# Fitting a nanobody to a STAS domain

A surface that mixes acidic, basic and oily side chains poses an awkward problem: a charge that complements one residue may repel its neighbor, and burying a polar group costs it its water. The site here, on a STAS domain-containing protein from Thalassomonas, presented such a mixture.

Target sequence: MSQIEFALSAQGGTLSGEFTRHTVPTLAANTIKKLLKNDNAVLDLKAVSGVDTAGLAWLLALVEQAEKARKEVTLKHLPEDLLKLAKLSGVDHFLPIREC

Starting nanobody: QVQLVESGGGSVQAGGSLRLSCAASGQTFSIIYLGWFRQAPGKEREGVAALNKEYGYTYYADSVKGRFTVSLDNAKNTVYLQMNSLKPEDTALYYCAAATRMPTGRLRPSDYNYWGQGTQVTVSA

Backbone model:
Amino acid sequence: MSQIEFALSAQGGTLSGEFTRHTVPTLAANTIKKLLKNDNAVLDLKAVSGVDTAGLAWLLALVEQAEKARKEVTLKHLPEDLLKLAKLSGVDHFLPIREC
Amino acid sequence: QVQLVESGGGSVQAGGSLRLSCAASGQTFSIIYLGWFRQAPGKEREGVAALNKEYGYTYYADSVKGRFTVSLDNAKNTVYLQMNSLKPEDTALYYCAAATRMPTGRLRPSDYNYWGQGTQVTVSA
Repeated sequence: MSQIEFALSAQGGTLSGEFTRHTVPTLAANTIKKLLKNDNAVLDLKAVSGVDTAGLAWLLALVEQAEKARKEVTLKHLPEDLLKLAKLSGVDHFLPIREC
Repeated sequence: QVQLVESGGGSVQAGGSLRLSCAASGQTFSIIYLGWFRQAPGKEREGVAALNKEYGYTYYADSVKGRFTVSLDNAKNTVYLQMNSLKPEDTALYYCAAATRMPTGRLRPSDYNYWGQGTQVTVSA
């Protein structure tokens, strides 16, 4: 059974597992609020194994909520498949990605 | 491609005011953030103020909060920096900058990929 797990960290949080239409609805409703508790949040995606457009939509909602709350968010280790989906959808420029 | 042209710099006594302008042209639809940065002699470039182009949300360095206001005229594609209660330590070359990707730090110069030539602001005691 596919799963997604959110864990708080000192810098923000991590997502682990599948990040898809089947798992996104299982994330707690207050996950974004928890992640944005501090003014500068880092969401680490290194442990994400599968992605689709529902995962992408969740990230765009996170970024929108951060903008409205006047808070900064950084996405680390964005999966390549998710970046491809963002580019195909014309929304990759809206993702605050840390690059080397 | 985005071009940015600053104007409005000059010399003023402490306590005075100046208004900087930055006209944006080219592919301005691609701009996500507009920012004002400054560099004093011998110092690194630092963020002063930033504005989200679509939503108008603003950010300020602590050193200028309450004294400076950033605003945007979308019809003219022109961003302004109203600088009040100026101090000698505000003396710097002021740059307009644009980010065409969502910045991870709104006042971080490395997140901005288009820059103007700068306009000098000099504040005498």

All structures and outcomes below are a model's predictions, untested by experiment. Numbering runs sequentially along each chain, without an antibody scheme. Each design was made from, and compared with, the best so far, called the parent.

## N52R and Y57E

Per the model, N52R with Y57E probably enhanced recognition of the target. In the binder's CDR2 loop, Asn52 had hydrogen-bonded to target Glu67, and Arg52 formed a salt bridge instead. Glu57 traded tyrosine's packing against target Glu67, Lys68 and Arg70 for a salt bridge to Arg70. Pairing opposite charges plausibly helped, and both mutations were carried forward.

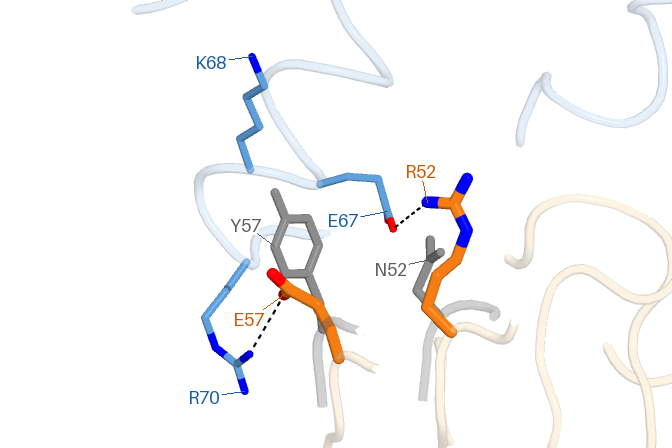
N52R and Y57E near target Glu67, Lys68 and Arg70, with old side chains gray, new ones orange and target residues blue. In every panel, a dashed line is a polar contact in that particular model; the text follows the consensus of the predictions, so the two can differ.

## I32L, Y55R and G105S

The model's output for I32L, Y55R and G105S was impaired binding. In CDR1, Leu32 kept isoleucine's contact with target Phe94 but lost His93. Arg55 bridged to target Glu64 from a previously idle position, while Ser105, like glycine, only grazed target Glu72. Binder Glu57 lost its salt bridge and sat near target Glu67, so repulsion may have outweighed the gain. The parent stayed.

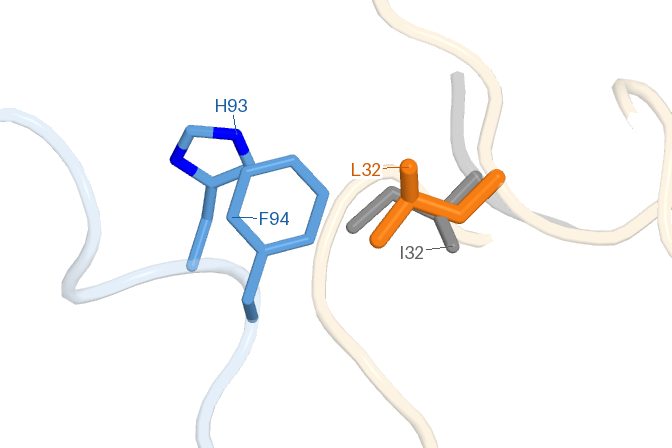
I32L beside target His93 and Phe94.

## E57K and R101G

The E57K and R101G variant was expected to bind far more weakly than the parent and was dropped. It removed binder Glu57's bridge to target Arg70 and, in CDR3, Arg101's packing against target His93. No reliable pose emerged, so repulsion between the new lysine and target Arg70 remained a guess.

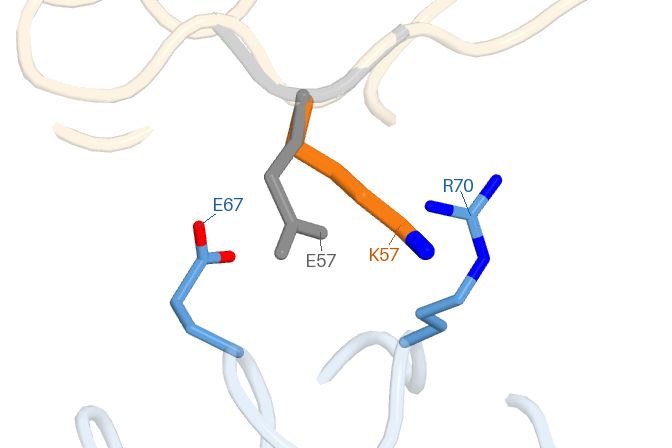
E57K laid onto the parent's pose, with target Glu67 and Arg70.

## I32L, Y55R and E57Y

With I32L, Y55R and E57Y, predicted affinity improved over the parent. Leu32 preserved packing against target His93 and Phe94, Arg55 added a bridge to target Glu64, and Tyr57 gave up the bridge to target Arg70 to lie against Glu67 and Lys68. Binder Tyr59 gained a hydrogen bond to target Glu67's backbone, while binder Arg106 went from bridging that glutamate to packing against it.

I32L and Y55R had fared worse alongside binder Glu57 and Ser105, suggesting that context mattered. This design became the parent.

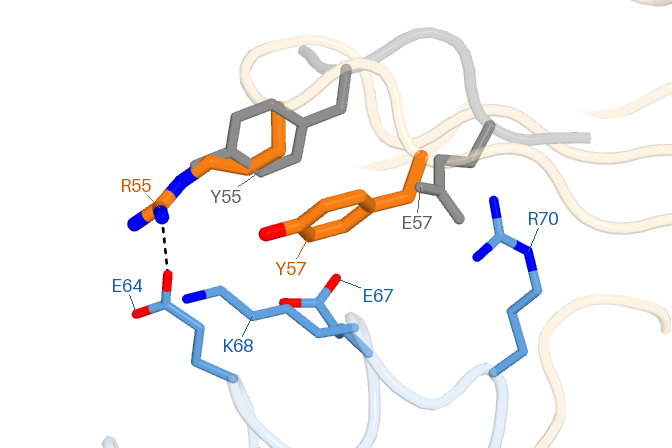
E57Y and Y55R with target Glu64, Glu67, Lys68 and Arg70.

## R52K, R55L and L107V

For R52K, R55L and L107V, the computed verdict was far worse. Lys52 retained arginine's contacts with target Glu67, but Leu55 could not bridge to target Glu64, and Val107 lost a faint contact with target Glu72. Binder Tyr59 and Arg106 also let go of target Glu67. The missing charge pair was a plausible contributor, and the parent stood.

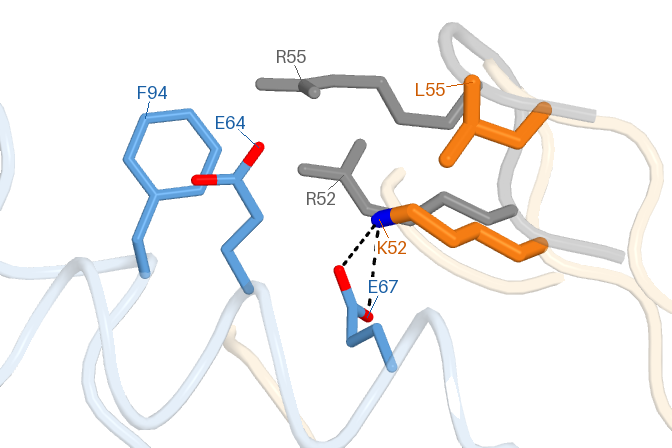
R52K and R55L with target Glu64, Glu67 and Phe94.

## Y59F and R106A

Per the model, Y59F with R106A probably impaired recognition severely. Phe59 still rested against target Arg70 but lacked the hydroxyl that had bonded to Glu67's backbone. Binder Arg106 had packed against target Glu67 and Glu72 and hydrogen-bonded to Glu72 and the Lys71 backbone; alanine merely brushed Glu72. Either loss could have mattered, and neither mutation was kept.

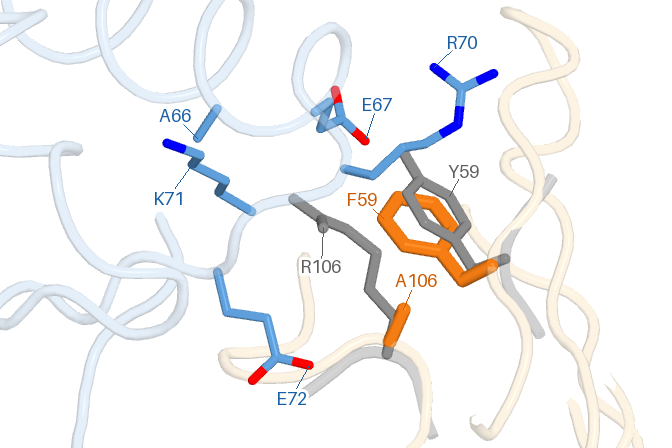
R106A and Y59F with target Glu67, Arg70, Lys71 and Glu72.

## R52K, R101K and R106K

The model returned impaired binding for R52K, R101K and R106K, leaving the parent in place. Lys52 held on to target Glu67, but Lys101 lost the parent's bridge to target Asp92 and most contact with His93. Lys106 gained a bridge to target Glu72 while losing the bond to Lys71's backbone. Charge alone apparently could not replace arginine's reach and broad hydrogen-bonding group.

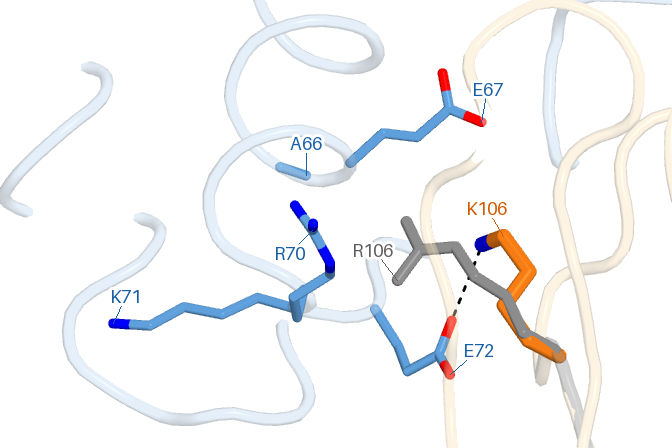
R106K with target Glu67, Lys71 and Glu72.

## L32F and T104N

The L32F and T104N variant was predicted to bind much more weakly and was discarded. Phe32 met target His93 and Phe94 just as leucine had. Binder Thr104 had nestled against target Thr74 and Pro96, whereas asparagine, lacking threonine's methyl group, kept only Pro96. These modest changes did not explain so large a drop.

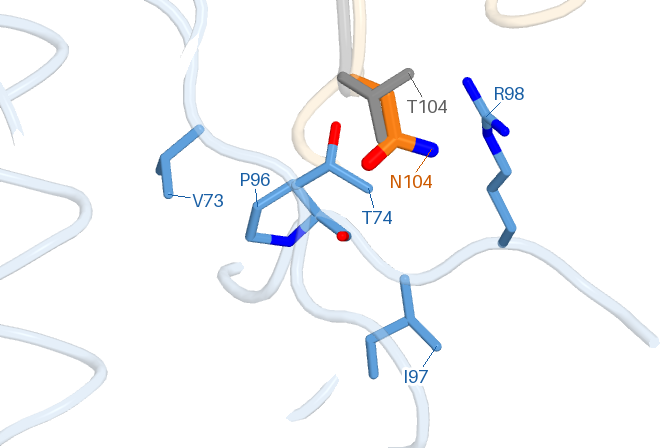
T104N near target Thr74 and Pro96.

## L32I and M102A

With L32I and M102A, modelled affinity stayed about level, and the parent was retained. Ile32 kept leucine's partners. Ala102 lost methionine's reach to target Val63 and Glu67, but kept Phe94, Pro96 and the backbone-to-backbone bond with His93, and added Leu95. Binder Arg52 picked up target Phe94, and binder Arg106 bridged to target Glu72, perhaps compensating for the smaller side chain.

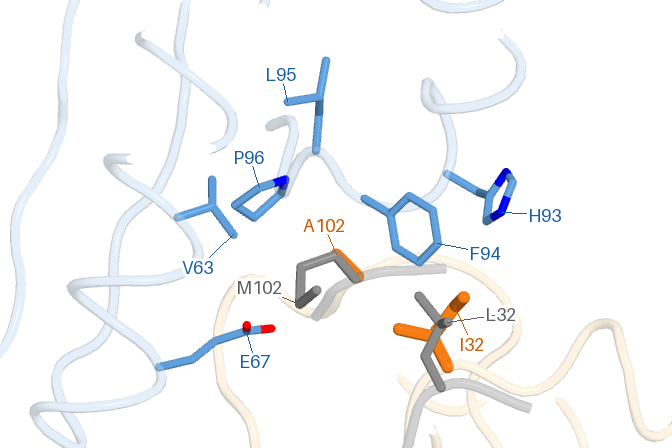
M102A and L32I with target Val63, His93, Phe94, Leu95 and Pro96.

## R52N, T100I and R106P

The model's call on R52N, T100I and R106P was worse, so none advanced. Asn52 reduced the bridge with target Glu67 to a hydrogen bond, and position 100 still only skimmed target His93. Pro106, having no hydrogen-bond donor, kept just the packing against target Glu72. Binder Tyr33 gained packing against target Glu67, and binder Tyr59 switched to target Lys71's backbone, apparently without making up the losses.

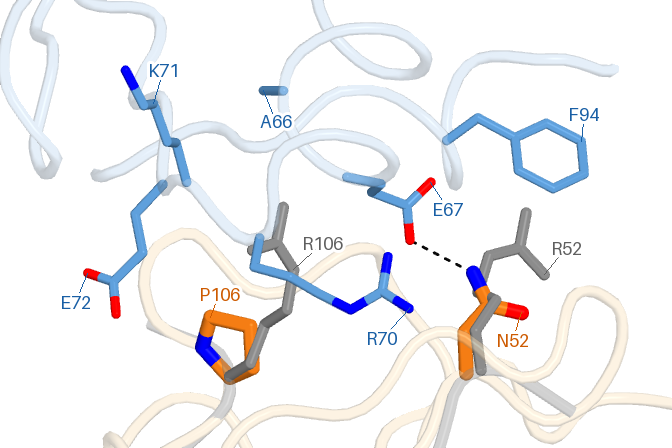
R106P and R52N with target Glu67, Lys71 and Glu72.

## M102N, R106Q and R108E

According to the model, M102N, R106Q and R108E probably damaged recognition badly, and they were rejected. Binder Arg108 had sat near the like-charged target Arg98, making glutamate look suitable, but the well-connected Met102 and Arg106 left the binder too. Without a dependable pose, the cause stayed unresolved.

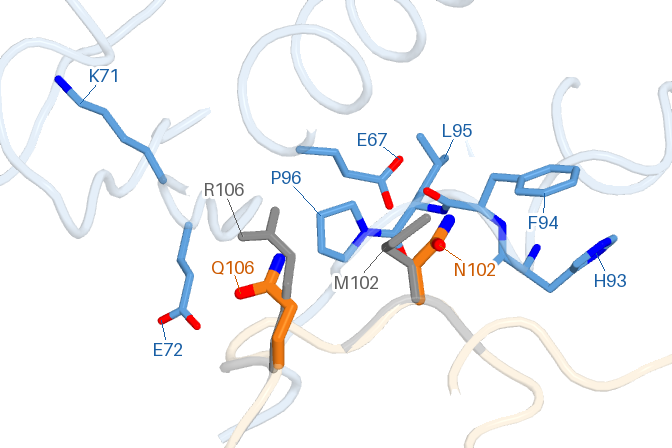
M102N and R106Q laid onto the parent's pose, with target Glu67, Glu72, Phe94 and Pro96.

## P103L, T104W and G105H

Modelling P103L, T104W and G105H gave greatly impaired binding. Leu103 lost a marginal contact with target Pro96, Trp104 exchanged that same proline for target Arg98, and His105 hydrogen-bonded to target Glu72, which glycine had hardly reached. However, binder Arg106 lost its backbone bond to that glutamate, and binder Met102 left target Glu67. The added bulk may have distorted CDR3, and the parent stayed.

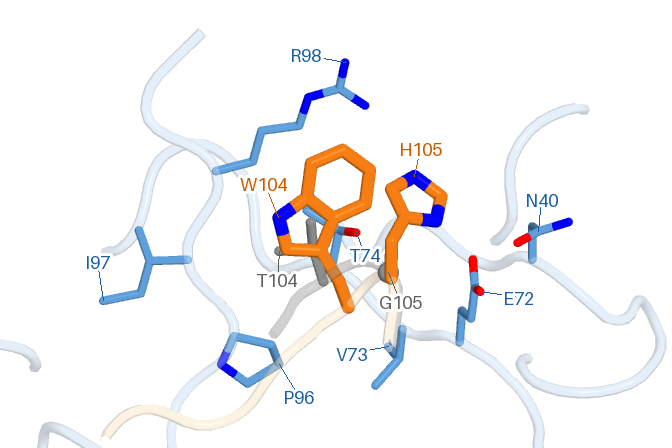
T104W and G105H with target Glu72, Thr74, Pro96 and Arg98.

## R101K and R106L

The R101K and R106L variant was expected to bind far more weakly and was set aside. It could not be placed with confidence. Leucine's side chain cannot reproduce arginine's bond to the target Lys71 backbone, and lysine at binder position 101 had previously missed target Asp92, so both were suspects.

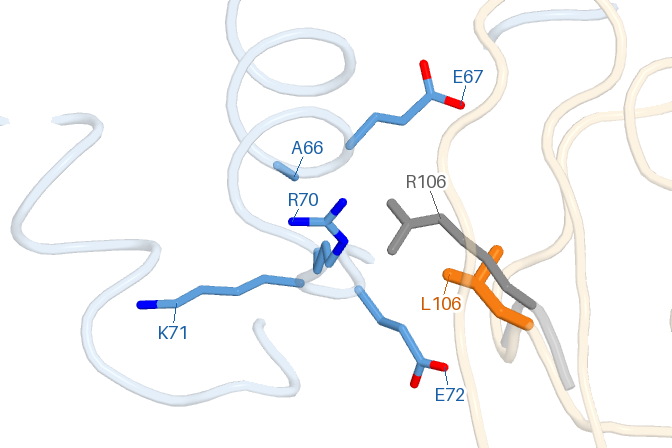
R106L with target Glu67, Lys71 and Glu72.

## Y33L and R108K

With Y33L and R108K, predicted affinity fell below the parent's. Leu33 lost tyrosine's hydrogen bond to target Glu67, which also lost contacts with binder Tyr59 and Met102. Lys108 avoided arginine's close approach to target Arg98, but any relief seemed insufficient. Neither mutation was kept.

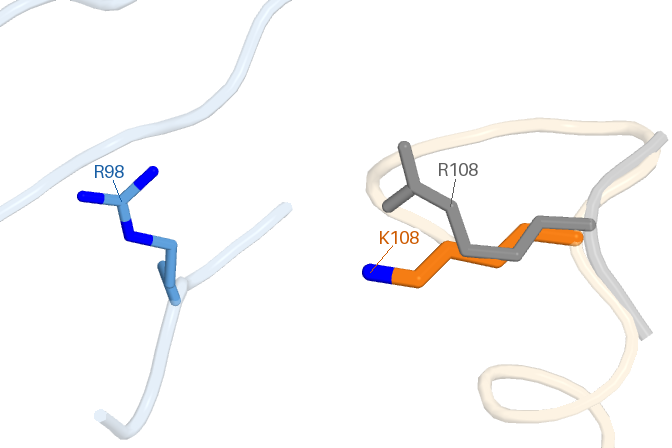
R108K with target Arg98.

## M102L, P103V and R108S

For M102L, P103V and R108S, the prediction was far worse, and the parent stood. Leucine kept binder position 102 oily, and Ser108 removed a positive charge near target Arg98. Binder Pro103 had scarcely met the target but may have stiffened CDR3. No trustworthy pose was available to support that idea.

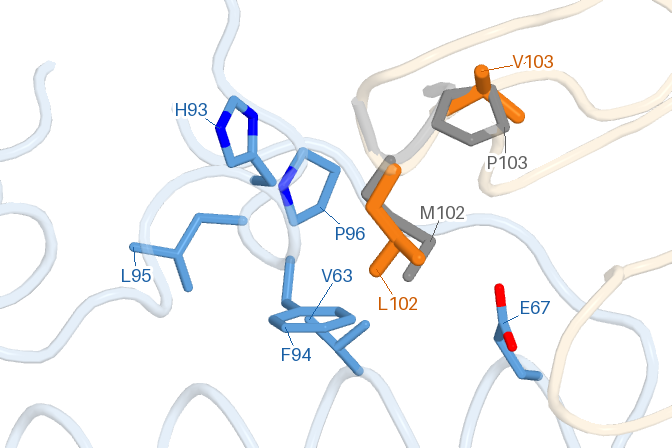
M102L and P103V with target Val63, Phe94 and Pro96.

## R55F, T58R and R106Q

Per the model, R55F, T58R and R106Q probably weakened recognition sharply, and they were dropped. Phe55 lost the bridge to target Glu64, Arg58 lost threonine's backbone bond to target Arg70, and Gln106 retained only the bond to target Lys71's backbone. New contacts, including a bridge from binder Arg108 to target Glu72, apparently could not compensate.

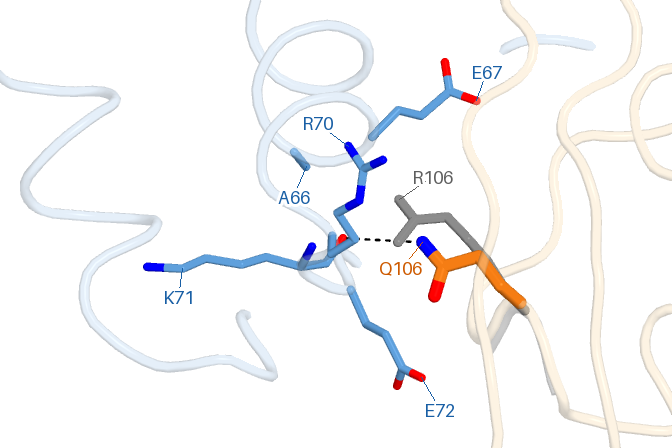
R106Q with target Glu67, Lys71 and Glu72.

## L32I, Y33S and T104L

The model's output for L32I, Y33S and T104L was strongly impaired binding, so none was adopted. Ile32 kept the same partners, but Ser33, probably too short, lost the bond to target Glu67. Leu104 swapped target Thr74 for Ile97 while retaining Pro96. Binder Met102 also lost target Val63, and binder Arg106 went from packing against target Glu67 to bridging it, suggesting a shifted CDR3.

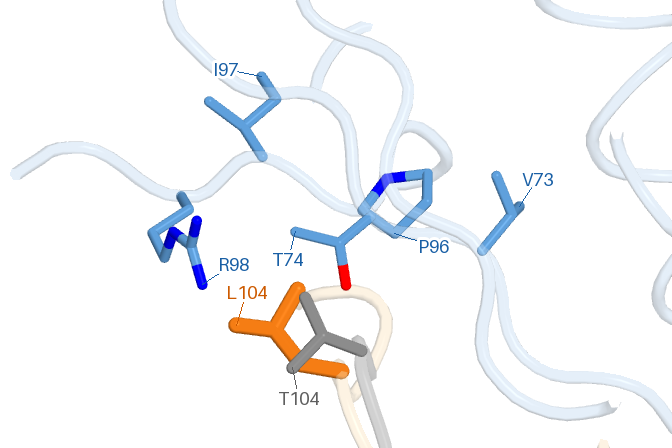
T104L with target Thr74, Pro96 and Ile97.

## The resulting nanobody

The best design came from the I32L, Y55R and E57Y step. With Tyr57 restored, it differed from the starting nanobody by I32L, N52R and Y55R. It was predicted to bind far better than the start, through a confidently modelled interface.

Final sequence: QVQLVESGGGSVQAGGSLRLSCAASGQTFSILYLGWFRQAPGKEREGVAALRKERGYTYYADSVKGRFTVSLDNAKNTVYLQMNSLKPEDTALYYCAAATRMPTGRLRPSDYNYWGQGTQVTVSA

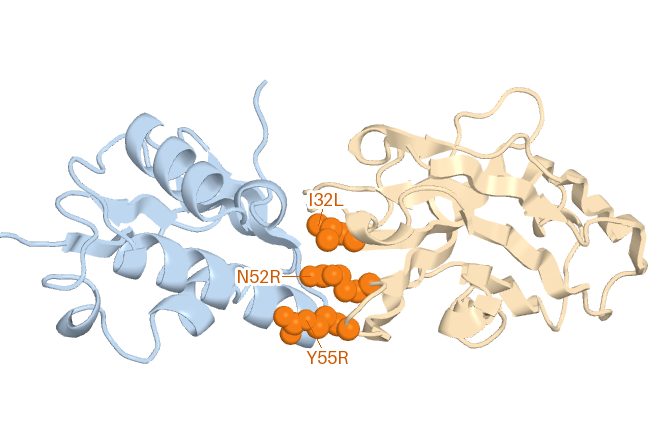
The final complex, with the target pale blue, the binder pale orange and side chains that differ from the start as orange spheres.

## What this target wants

The predictions favored binder arginines at 52, 55 and 101, facing target Glu67, Glu64 and Asp92 respectively, and another at 106, engaging target Glu72 and the Lys71 backbone. Binder tyrosines at 33, 57 and 59 surrounded target Glu67 with packing and hydrogen bonds.

Against target His93, Phe94 and Pro96, they favored leucine at binder position 32, a compact threonine at 104, and a nonpolar residue at 102 with its backbone bond intact. Alanine there, paired with Ile32, did about as well as methionine.

Because mutations came in groups, individual preferences remained inferences. Still, the predictions argued against replacing the binder's Arg106, even with lysine, removing its charge at 55, shortening its Tyr33, or crowding CDR3 positions 103 to 105.